The binder covers a mostly helical surface of bacterial glutamate–cysteine ligase, the enzyme that catalyzes the first step of glutathione synthesis. Nonpolar side chains lie among charged ones across this patch. All structures and binding outcomes here come from computation, not measurement.

Target sequence: MKEFLDRFSFDRERSLFLGIERERFVTDDKGEIVPRAHEVLASLGECEEFGFELSACQIEDRIGPVLPKDVLGTLMRNDRALNRACSFLGLSVQFLEVAPPGMCLSVYPDPTGRYAEITKDMPREVLDAACRVTGTHIHVGMPDHESALRVYNGVVDHVDELRNVGDHSNGERHRLYQVVAPNFRPPKFKGWEEVHEKARADGWSEDLRSCWHYIRITGHGTIEFRVFGASGCPAEVATWAFTCKDLCAKYL

Starting minibinder, 67 residues: MSDSSSSIKTYYRTMLEALKLLQEFIESDDKDEEEFMKKIKEKFKDSPNFEEIIEYVREFLEDFFND

Predicted starting complex, target first:
Amino acid sequence: MKEFLDRFSFDRERSLFLGIERERFVTDDKGEIVPRAHEVLASLGECEEFGFELSACQIEDRIGPVLPKDVLGTLMRNDRALNRACSFLGLSVQFLEVAPPGMCLSVYPDPTGRYAEITKDMPREVLDAACRVTGTHIHVGMPDHESALRVYNGVVDHVDELRNVGDHSNGERHRLYQVVAPNFRPPKFKGWEEVHEKARADGWSEDLRSCWHYIRITGHGTIEFRVFGASGCPAEVATWAFTCKDLCAKYL
Amino acid sequence: MSDSSSSIKTYYRTMLEALKLLQEFIESDDKDEEEFMKKIKEKFKDSPNFEEIIEYVREFLEDFFND
């Protein structure tokens, strides 16, 4: 129990601060999705703002923790930096919630080999869904364990409404997400002991990132909303983040 | 149409409209801040989240132009 609780790091000074992660596809000059994320990342150099995903065709940008007022400008700056790097290579990026069937399923060659290990026995249908789905993840900072659980239990009641707001795929993203994560629905918990019991039962007690709930408490001390698809409009992504923050604030 | 006056959809729609206008403004070549604030105030004066919109826009512009 104590060891499990220590995996969650809360910062009272960062309560209601926002984090955002946006996944998108790399495309060539013909608009084809291509496994060239490693070239774009190499061009950007080592930086905290951009990273790889399971698919070699995807790039993620990251912001936060930041105050709400800094969200829109930071999203726009990341877009400009990534677009410049892609343009230099004759590439582009595309926000597309679900890629068409038949796209390349190459797995990114991450430095630790973790992606190769988790995909080696993955059914083809699951790998296809995991590579074709992108998301936008919103983190809202929590001040402590008690507040995080209280807010979590409150916000999970809104999971379907938030998913609908964030969906431009007519439900296709949700259908494919269920192939990867059939236990997507976040349960309520009476206490942290129940969280721990669920973590052991579902196999994410040792690696919290293996929890595929649409809403979860993270090791970074945040409530993470994973329900949103993709948008090429920074104003929309910022609005998703503000909606999550205001909802969390309601339950503090 | 939900009867919830504080529904996620209600605040989402008006905030998104405001932030789209803000994004267009900061990307434009002609940045008349006073004219823009006047426009935003008039457009959203009857919105249920008017005060939240104005405060976000004002705070954003203060930081943007002081940078």

The binder's first helix runs from target Glu161, past Thr239 and Phe242, to Met76, while its third helix sits by target Lys69 and Leu72. Each variant is built on and compared with the parent sequence, meaning the best design so far. Replacements are always in the binder.

The first variant combines Leu22 to Lys with Phe60 to Met. Both original residues rest on target Leu72, and Phe60 also meets Gly73. Computed binding goes down sharply. Lys22 still reaches Leu72, while Met60 shifts to target Lys69 and Phe242. A charge beside a nonpolar spot and the loss of a ring are both plausible costs.

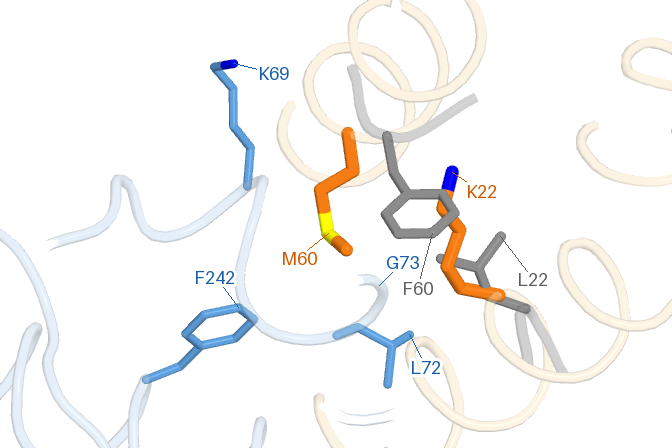
Leu22 to Lys and Phe60 to Met near target Lys69, Leu72, Gly73 and Phe242, with old side chains gray, new ones orange and target residues blue. These views use one predicted model apiece and draw its polar contacts as dashes; the discussion ignores those that don't recur across predictions.

Asp30 to Glu alters a loop residue with no lasting hold on the target. The replacement is predicted to be harmless. Glu30 keeps the charge and also stays clear of the interface.

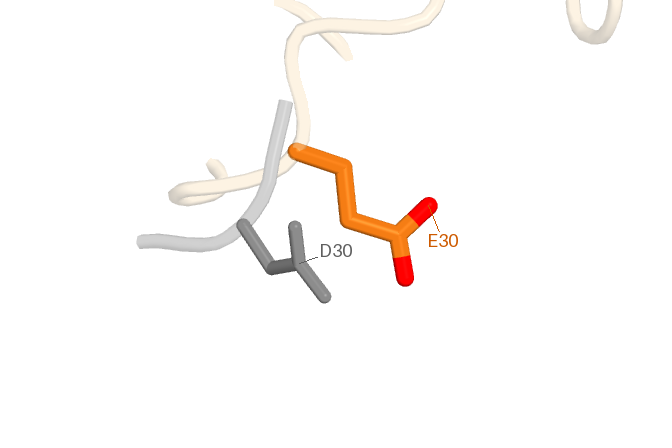
Asp30 to Glu, with no target residue close enough to draw.

Tyr56 to Trp comes with Glu59 to Gln, in the third helix, where the old residues touch target Phe242 and Lys69 respectively. This variant ranks lower. Trp56 stays on Phe242, but Gln59 lets go of Lys69. Either the bulkier ring or the loss of an acid near that lysine could be responsible.

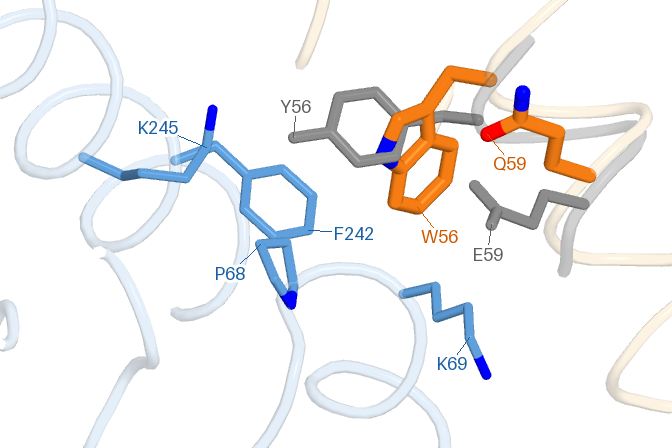
Tyr56 to Trp and Glu59 to Gln, with target Pro68, Lys69, Phe242 and Lys245.

Leu16 to Ala shortens a side chain that spans target Ala235, Glu236 and Thr239. Predicted affinity is much lower. Ala16 reaches only Thr239, and binder Ile8, Met15 and Lys20 lose contacts too, suggesting that position 16 helps seat the whole helix.

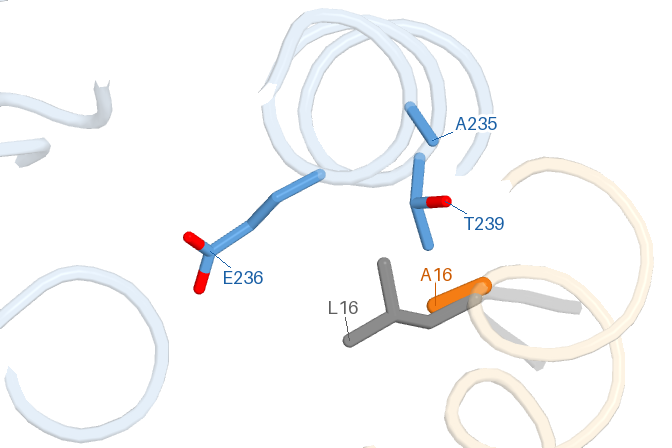
Leu16 to Ala, with target Ala235, Glu236 and Thr239.

Next are Met15 to Gln and Glu27 to Phe. Met15 lies against target Thr239 and Phe242, and Glu27 against Met76. By the model, the variant is less likely to bind. Both new residues keep the same partners, so contacts do not explain the drop, though a polar amide may suit Phe242 less well than methionine does.

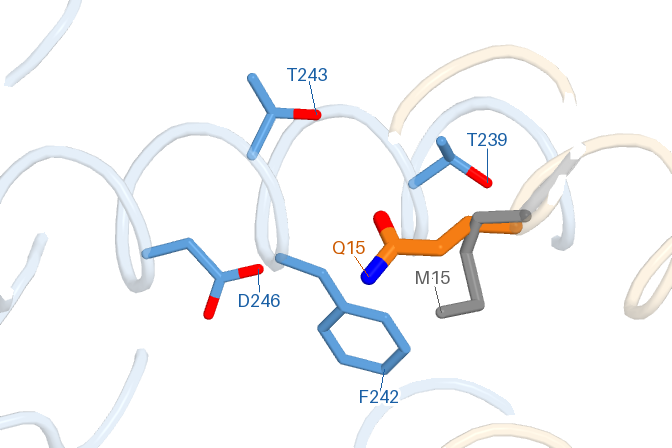
Met15 to Gln, with target Thr239, Phe242, Thr243 and Asp246.

Leu16 to Val is paired with Leu19 to Ala. Leu16 covers target Ala235, Glu236 and Thr239, and Leu19, a turn along, covers Ala235, Ala238 and Phe242. The pair is predicted to be very harmful. Val16 retains only Thr239, Ala19 only Ala235, and binder Met15 slips off Thr239. The target's small alanines probably need larger binder side chains to fill the space above them.

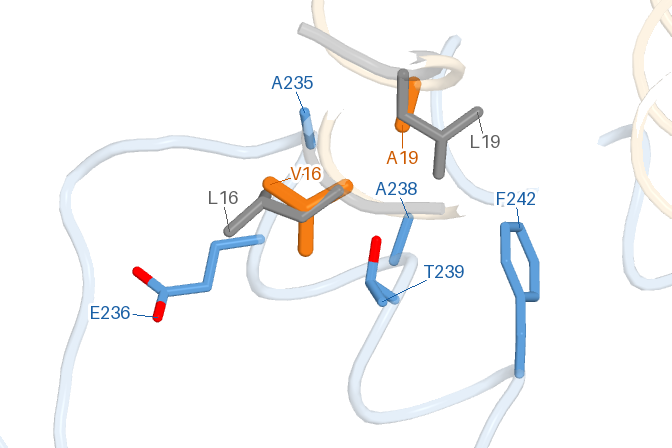
Leu16 to Val and Leu19 to Ala, with target Ala235, Glu236, Ala238, Thr239 and Phe242.

Phe60 to Tyr adds a hydroxyl to the ring lying on target Leu72 and Gly73. Computed binding is essentially unchanged. Tyr60 keeps Gly73 but leaves Leu72, so that particular contact appears dispensable.

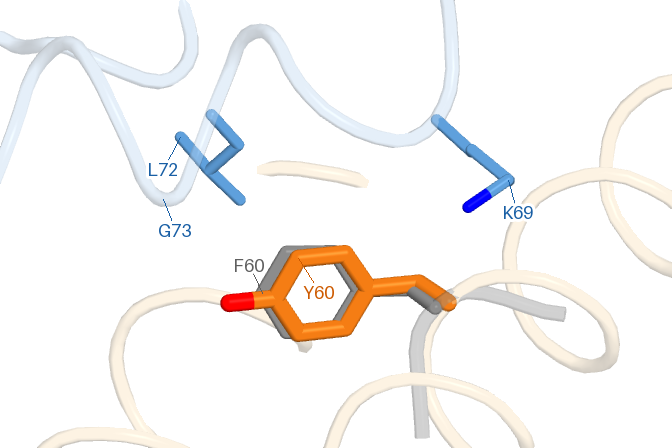
Phe60 to Tyr, with target Lys69, Leu72 and Gly73.

Leu16 to Ile changes the shape, but not the size, of the residue over target Ala235, Glu236 and Thr239. Predicted affinity is lower. Ile16 misses Ala235, and among other shifts binder Leu19 trades Ala238 for Leu72. Like valine, isoleucine branches next to the backbone, which probably fits poorly here and is less favorable in a helix.

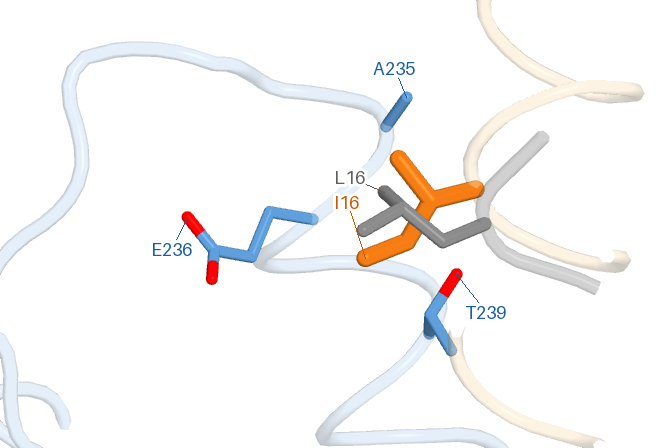
Leu16 to Ile, with target Ala235, Glu236 and Thr239.

Another variant carries Lys9 to Arg and Leu19 to Tyr. Lys9 only grazes target Glu161, whereas Leu19 sits on Ala235, Ala238 and Phe242. It ranks far lower. Arg9 gains a backbone hydrogen bond with Glu161, Tyr19 swaps Ala238 for Thr239, and binder Met15 loses both Thr239 and Phe242. Crowding by the tyrosine is a likely cause, although it is not tested alone.

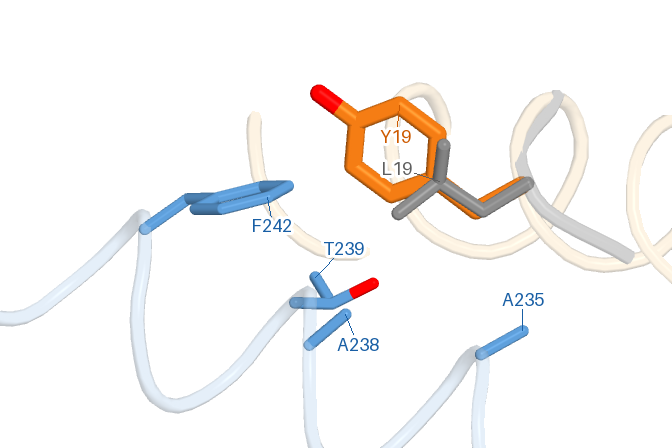
Leu19 to Tyr, with target Ala235, Ala238, Thr239 and Phe242.

Leu22 to Trp and Tyr56 to Phe change residues that contact target Leu72 and Phe242, respectively. Predicted affinity holds steady. Each new ring keeps its partner, while binder Phe60 moves from Leu72 to Phe242 and Glu59 leaves Lys69. Position 22 seems to have room for a large nonpolar group.

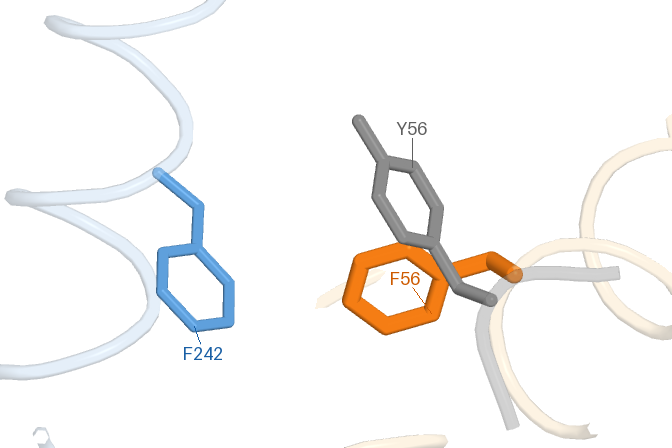
Tyr56 to Phe beside target Phe242, with the old binder superimposed on the new pose.

Ile8 to Lys is tried with Tyr12 to Arg. Ile8 nestles against target His158, Glu161 and Leu162. Tyr12 touches Val165, Thr239 and Trp240, and hydrogen bonds to Glu236 and Trp240. The variant is about as likely to bind, by the model. Lys8 merely brushes His158 and Leu247, and Arg12 lies on Val165 and Thr243 without those hydrogen bonds. Gains elsewhere may compensate, including binder Gln23 reaching Leu72 and Tyr56 bonding to the backbone of Pro68.

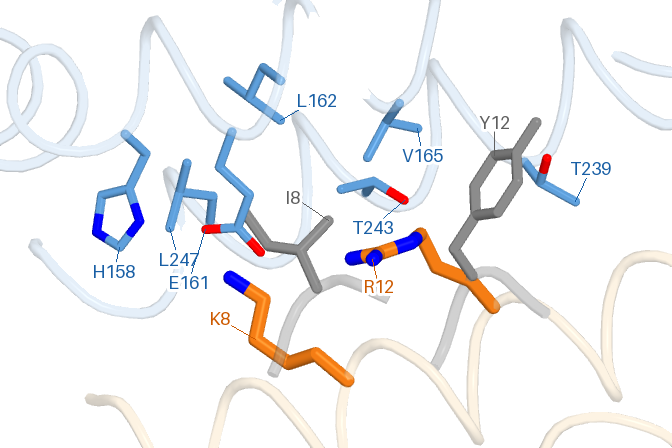
Ile8 to Lys and Tyr12 to Arg, with target residues including His158, Glu161, Val165 and Thr243.

Tyr56 to Glu exchanges the ring on target Phe242 for an acid. This is predicted to be harmless. Glu56 still touches Phe242, so an aromatic residue seems unnecessary here.

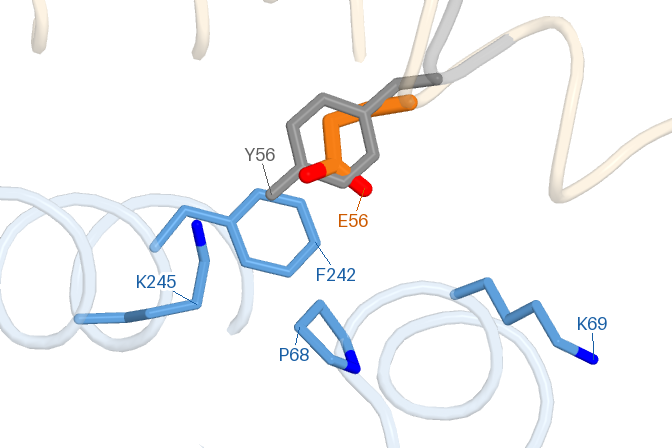
Tyr56 to Glu, with target Pro68, Lys69, Phe242 and Lys245.

Leu16 to Lys, over target Ala235, Glu236 and Thr239, comes with Asp63 to Val. Asp63 forms a salt bridge with target Lys69 but also sits near the like-charged Asp70. Computed binding stays level. Lys16 gives up Ala235, keeps the other two and forms a salt bridge with Glu236, which may offset the lost packing. Val63 still touches Lys69, having shed both the attraction and the repulsion.

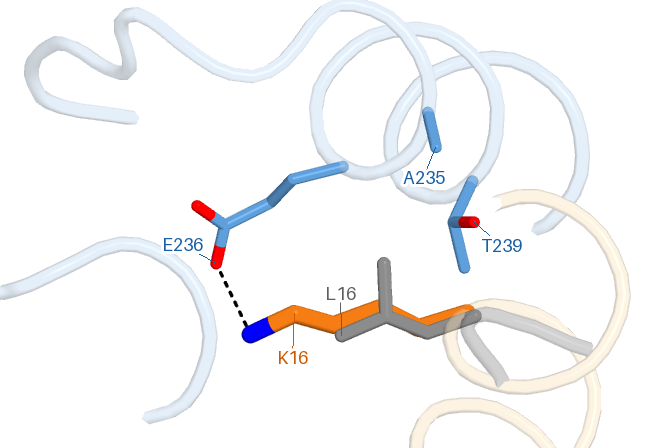
Leu16 to Lys, with target Ala235, Glu236 and Thr239.

Leu16 to Gln puts a polar residue at that same site, this time alone. It ranks alongside the parent sequence. Gln16 keeps target Ala235, Glu236 and Thr239, while binder Tyr12 shifts toward Thr243 and Asp246. Across these variants, adequate length without a branch next to the backbone appears to matter more at position 16 than hydrophobicity.

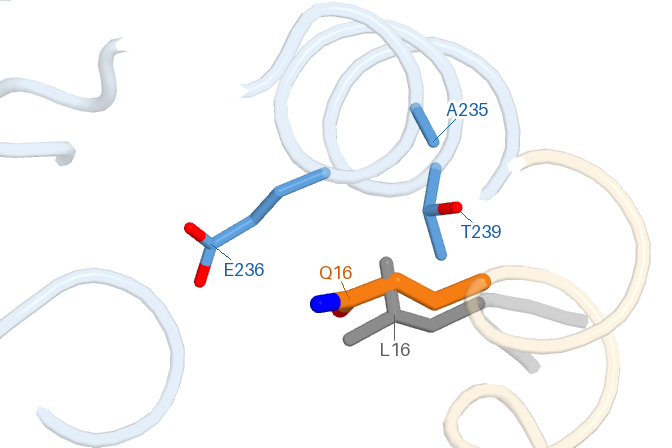
Leu16 to Gln, with target Ala235, Glu236 and Thr239.

Ser5 to Ala is combined with Tyr12 to His. Ser5 has no regular target partner, while Tyr12 lies among target Val165, Thr239 and Trp240, hydrogen bonding to Glu236 and Trp240. Predicted affinity is higher, and both replacements enter the parent sequence. Ala5 now touches Glu161. His12 keeps both hydrogen bonds but no longer presses on Trp240, and binder Ile8 gains Val165. The smaller ring may let the helix settle, and alanine favors helices, but this variant cannot divide the credit.

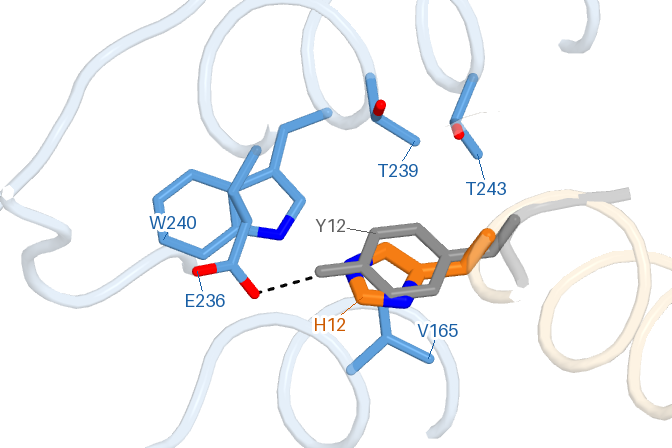
Tyr12 to His, with target Val165, Glu236, Thr239, Trp240 and Thr243.

Lys9 to Tyr and Glu52 to Pro follow. In the new parent sequence, Lys9 skims target Val165 and Glu52 lies near the like-charged Asp246. Together they are predicted to be neutral. Tyr9 rests on Glu161 and Val165, and Pro52 stays off the target. Proline's tendency to disturb helices might cancel any benefit from added packing and reduced repulsion.

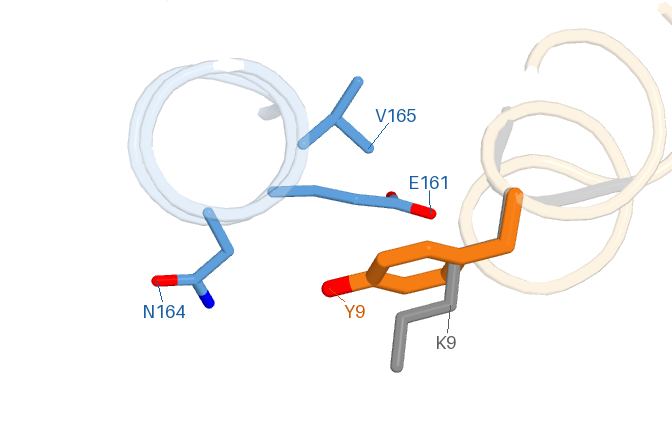
Lys9 to Tyr, with target Glu161, Asn164 and Val165.

Ser2 to Leu changes a residue at the start of the first helix that does not engage the target. Computed binding goes up, and Leu2 is carried forward. It makes no lasting contact either, but binder Tyr11 gains target Asp246, and Leu16 picks up Thr239 with both packing and a backbone hydrogen bond. The effect is presumably indirect, perhaps through a steadier helix.

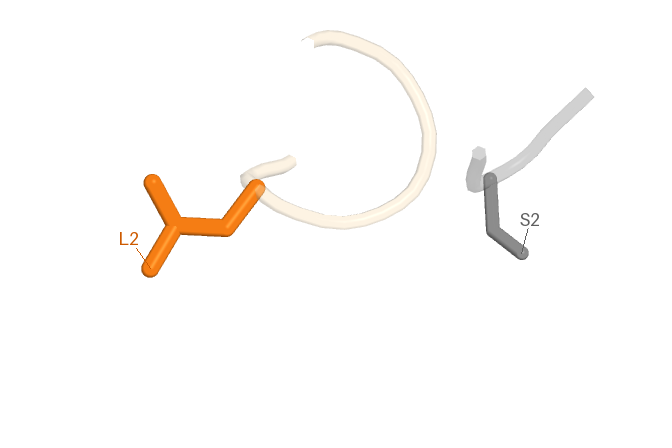
Ser2 to Leu, with the old binder superimposed on the new pose and no target residue near enough to draw.

His12 to Tyr restores the original residue, with Ala5 and Leu2 in place. In this parent sequence, His12 touches target Val165 and Thr239 and hydrogen bonds to Trp240. The variant is far less likely to bind, by the model, so His12 stays. Tyr12 adds packing against Trp240 and a hydrogen bond to Glu236, yet binder Ala5 and Leu16 lose their backbone hydrogen bonds with Glu161 and Thr239. In this background, the larger ring seems to make its own contacts at the expense of the helix's fit.

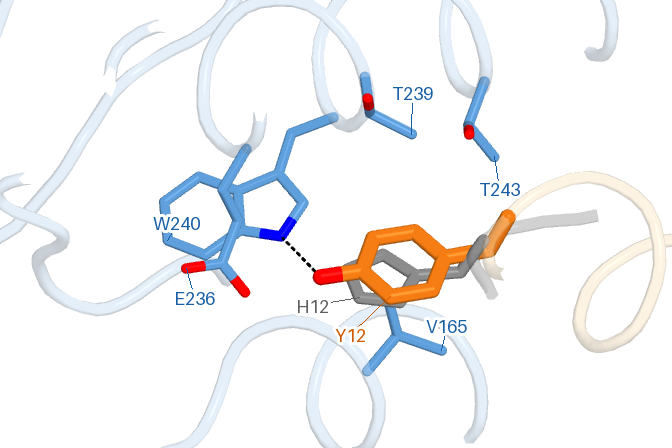
His12 to Tyr, with target Val165, Glu236, Thr239, Trp240 and Thr243.

The best design overall carries Ser2 to Leu, Ser5 to Ala and Tyr12 to His. It ranks far higher than the starting design, and its interface is predicted with confidence.

Final sequence: MLDSASSIKTYHRTMLEALKLLQEFIESDDKDEEEFMKKIKEKFKDSPNFEEIIEYVREFLEDFFND

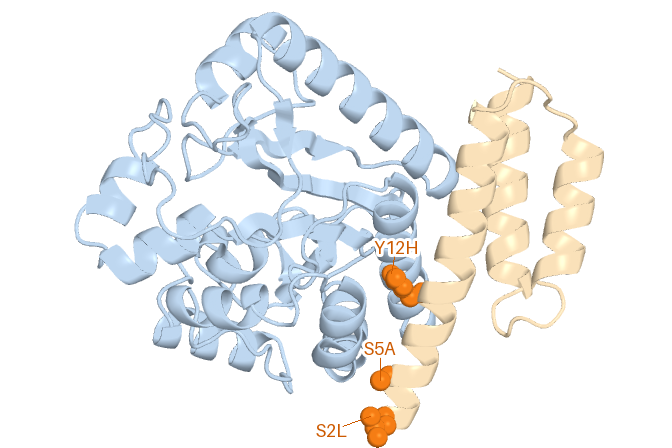
The final complex, with the target pale blue, the binder pale orange and the side chains that differ from the start as orange spheres.

For this target, the predictions favor a well-seated first helix, with binder positions 12, 15, 16 and 19 at the heart of the interface. They prefer histidine to tyrosine at 12, beside target Val165 and Trp240, at least when Leu2 and Ala5 are present. Position 16 suits leucine or glutamine, and possibly lysine facing target Glu236, while alanine and side chains branched next to the backbone are best avoided. Met15 and Leu19 are worth keeping against target Phe242, although that evidence comes only from paired replacements.

Toward the edge, the predictions favor a nonpolar residue at 22 and an aromatic one at 60, near target Leu72, and disfavor the Lys22 and Met60 pair. Position 56 accepts tyrosine, phenylalanine or glutamate, but Trp56 with Gln59 is predicted to cost affinity. Throughout, extra contacts at one position are a poor guide unless the rest of the helix stays in place.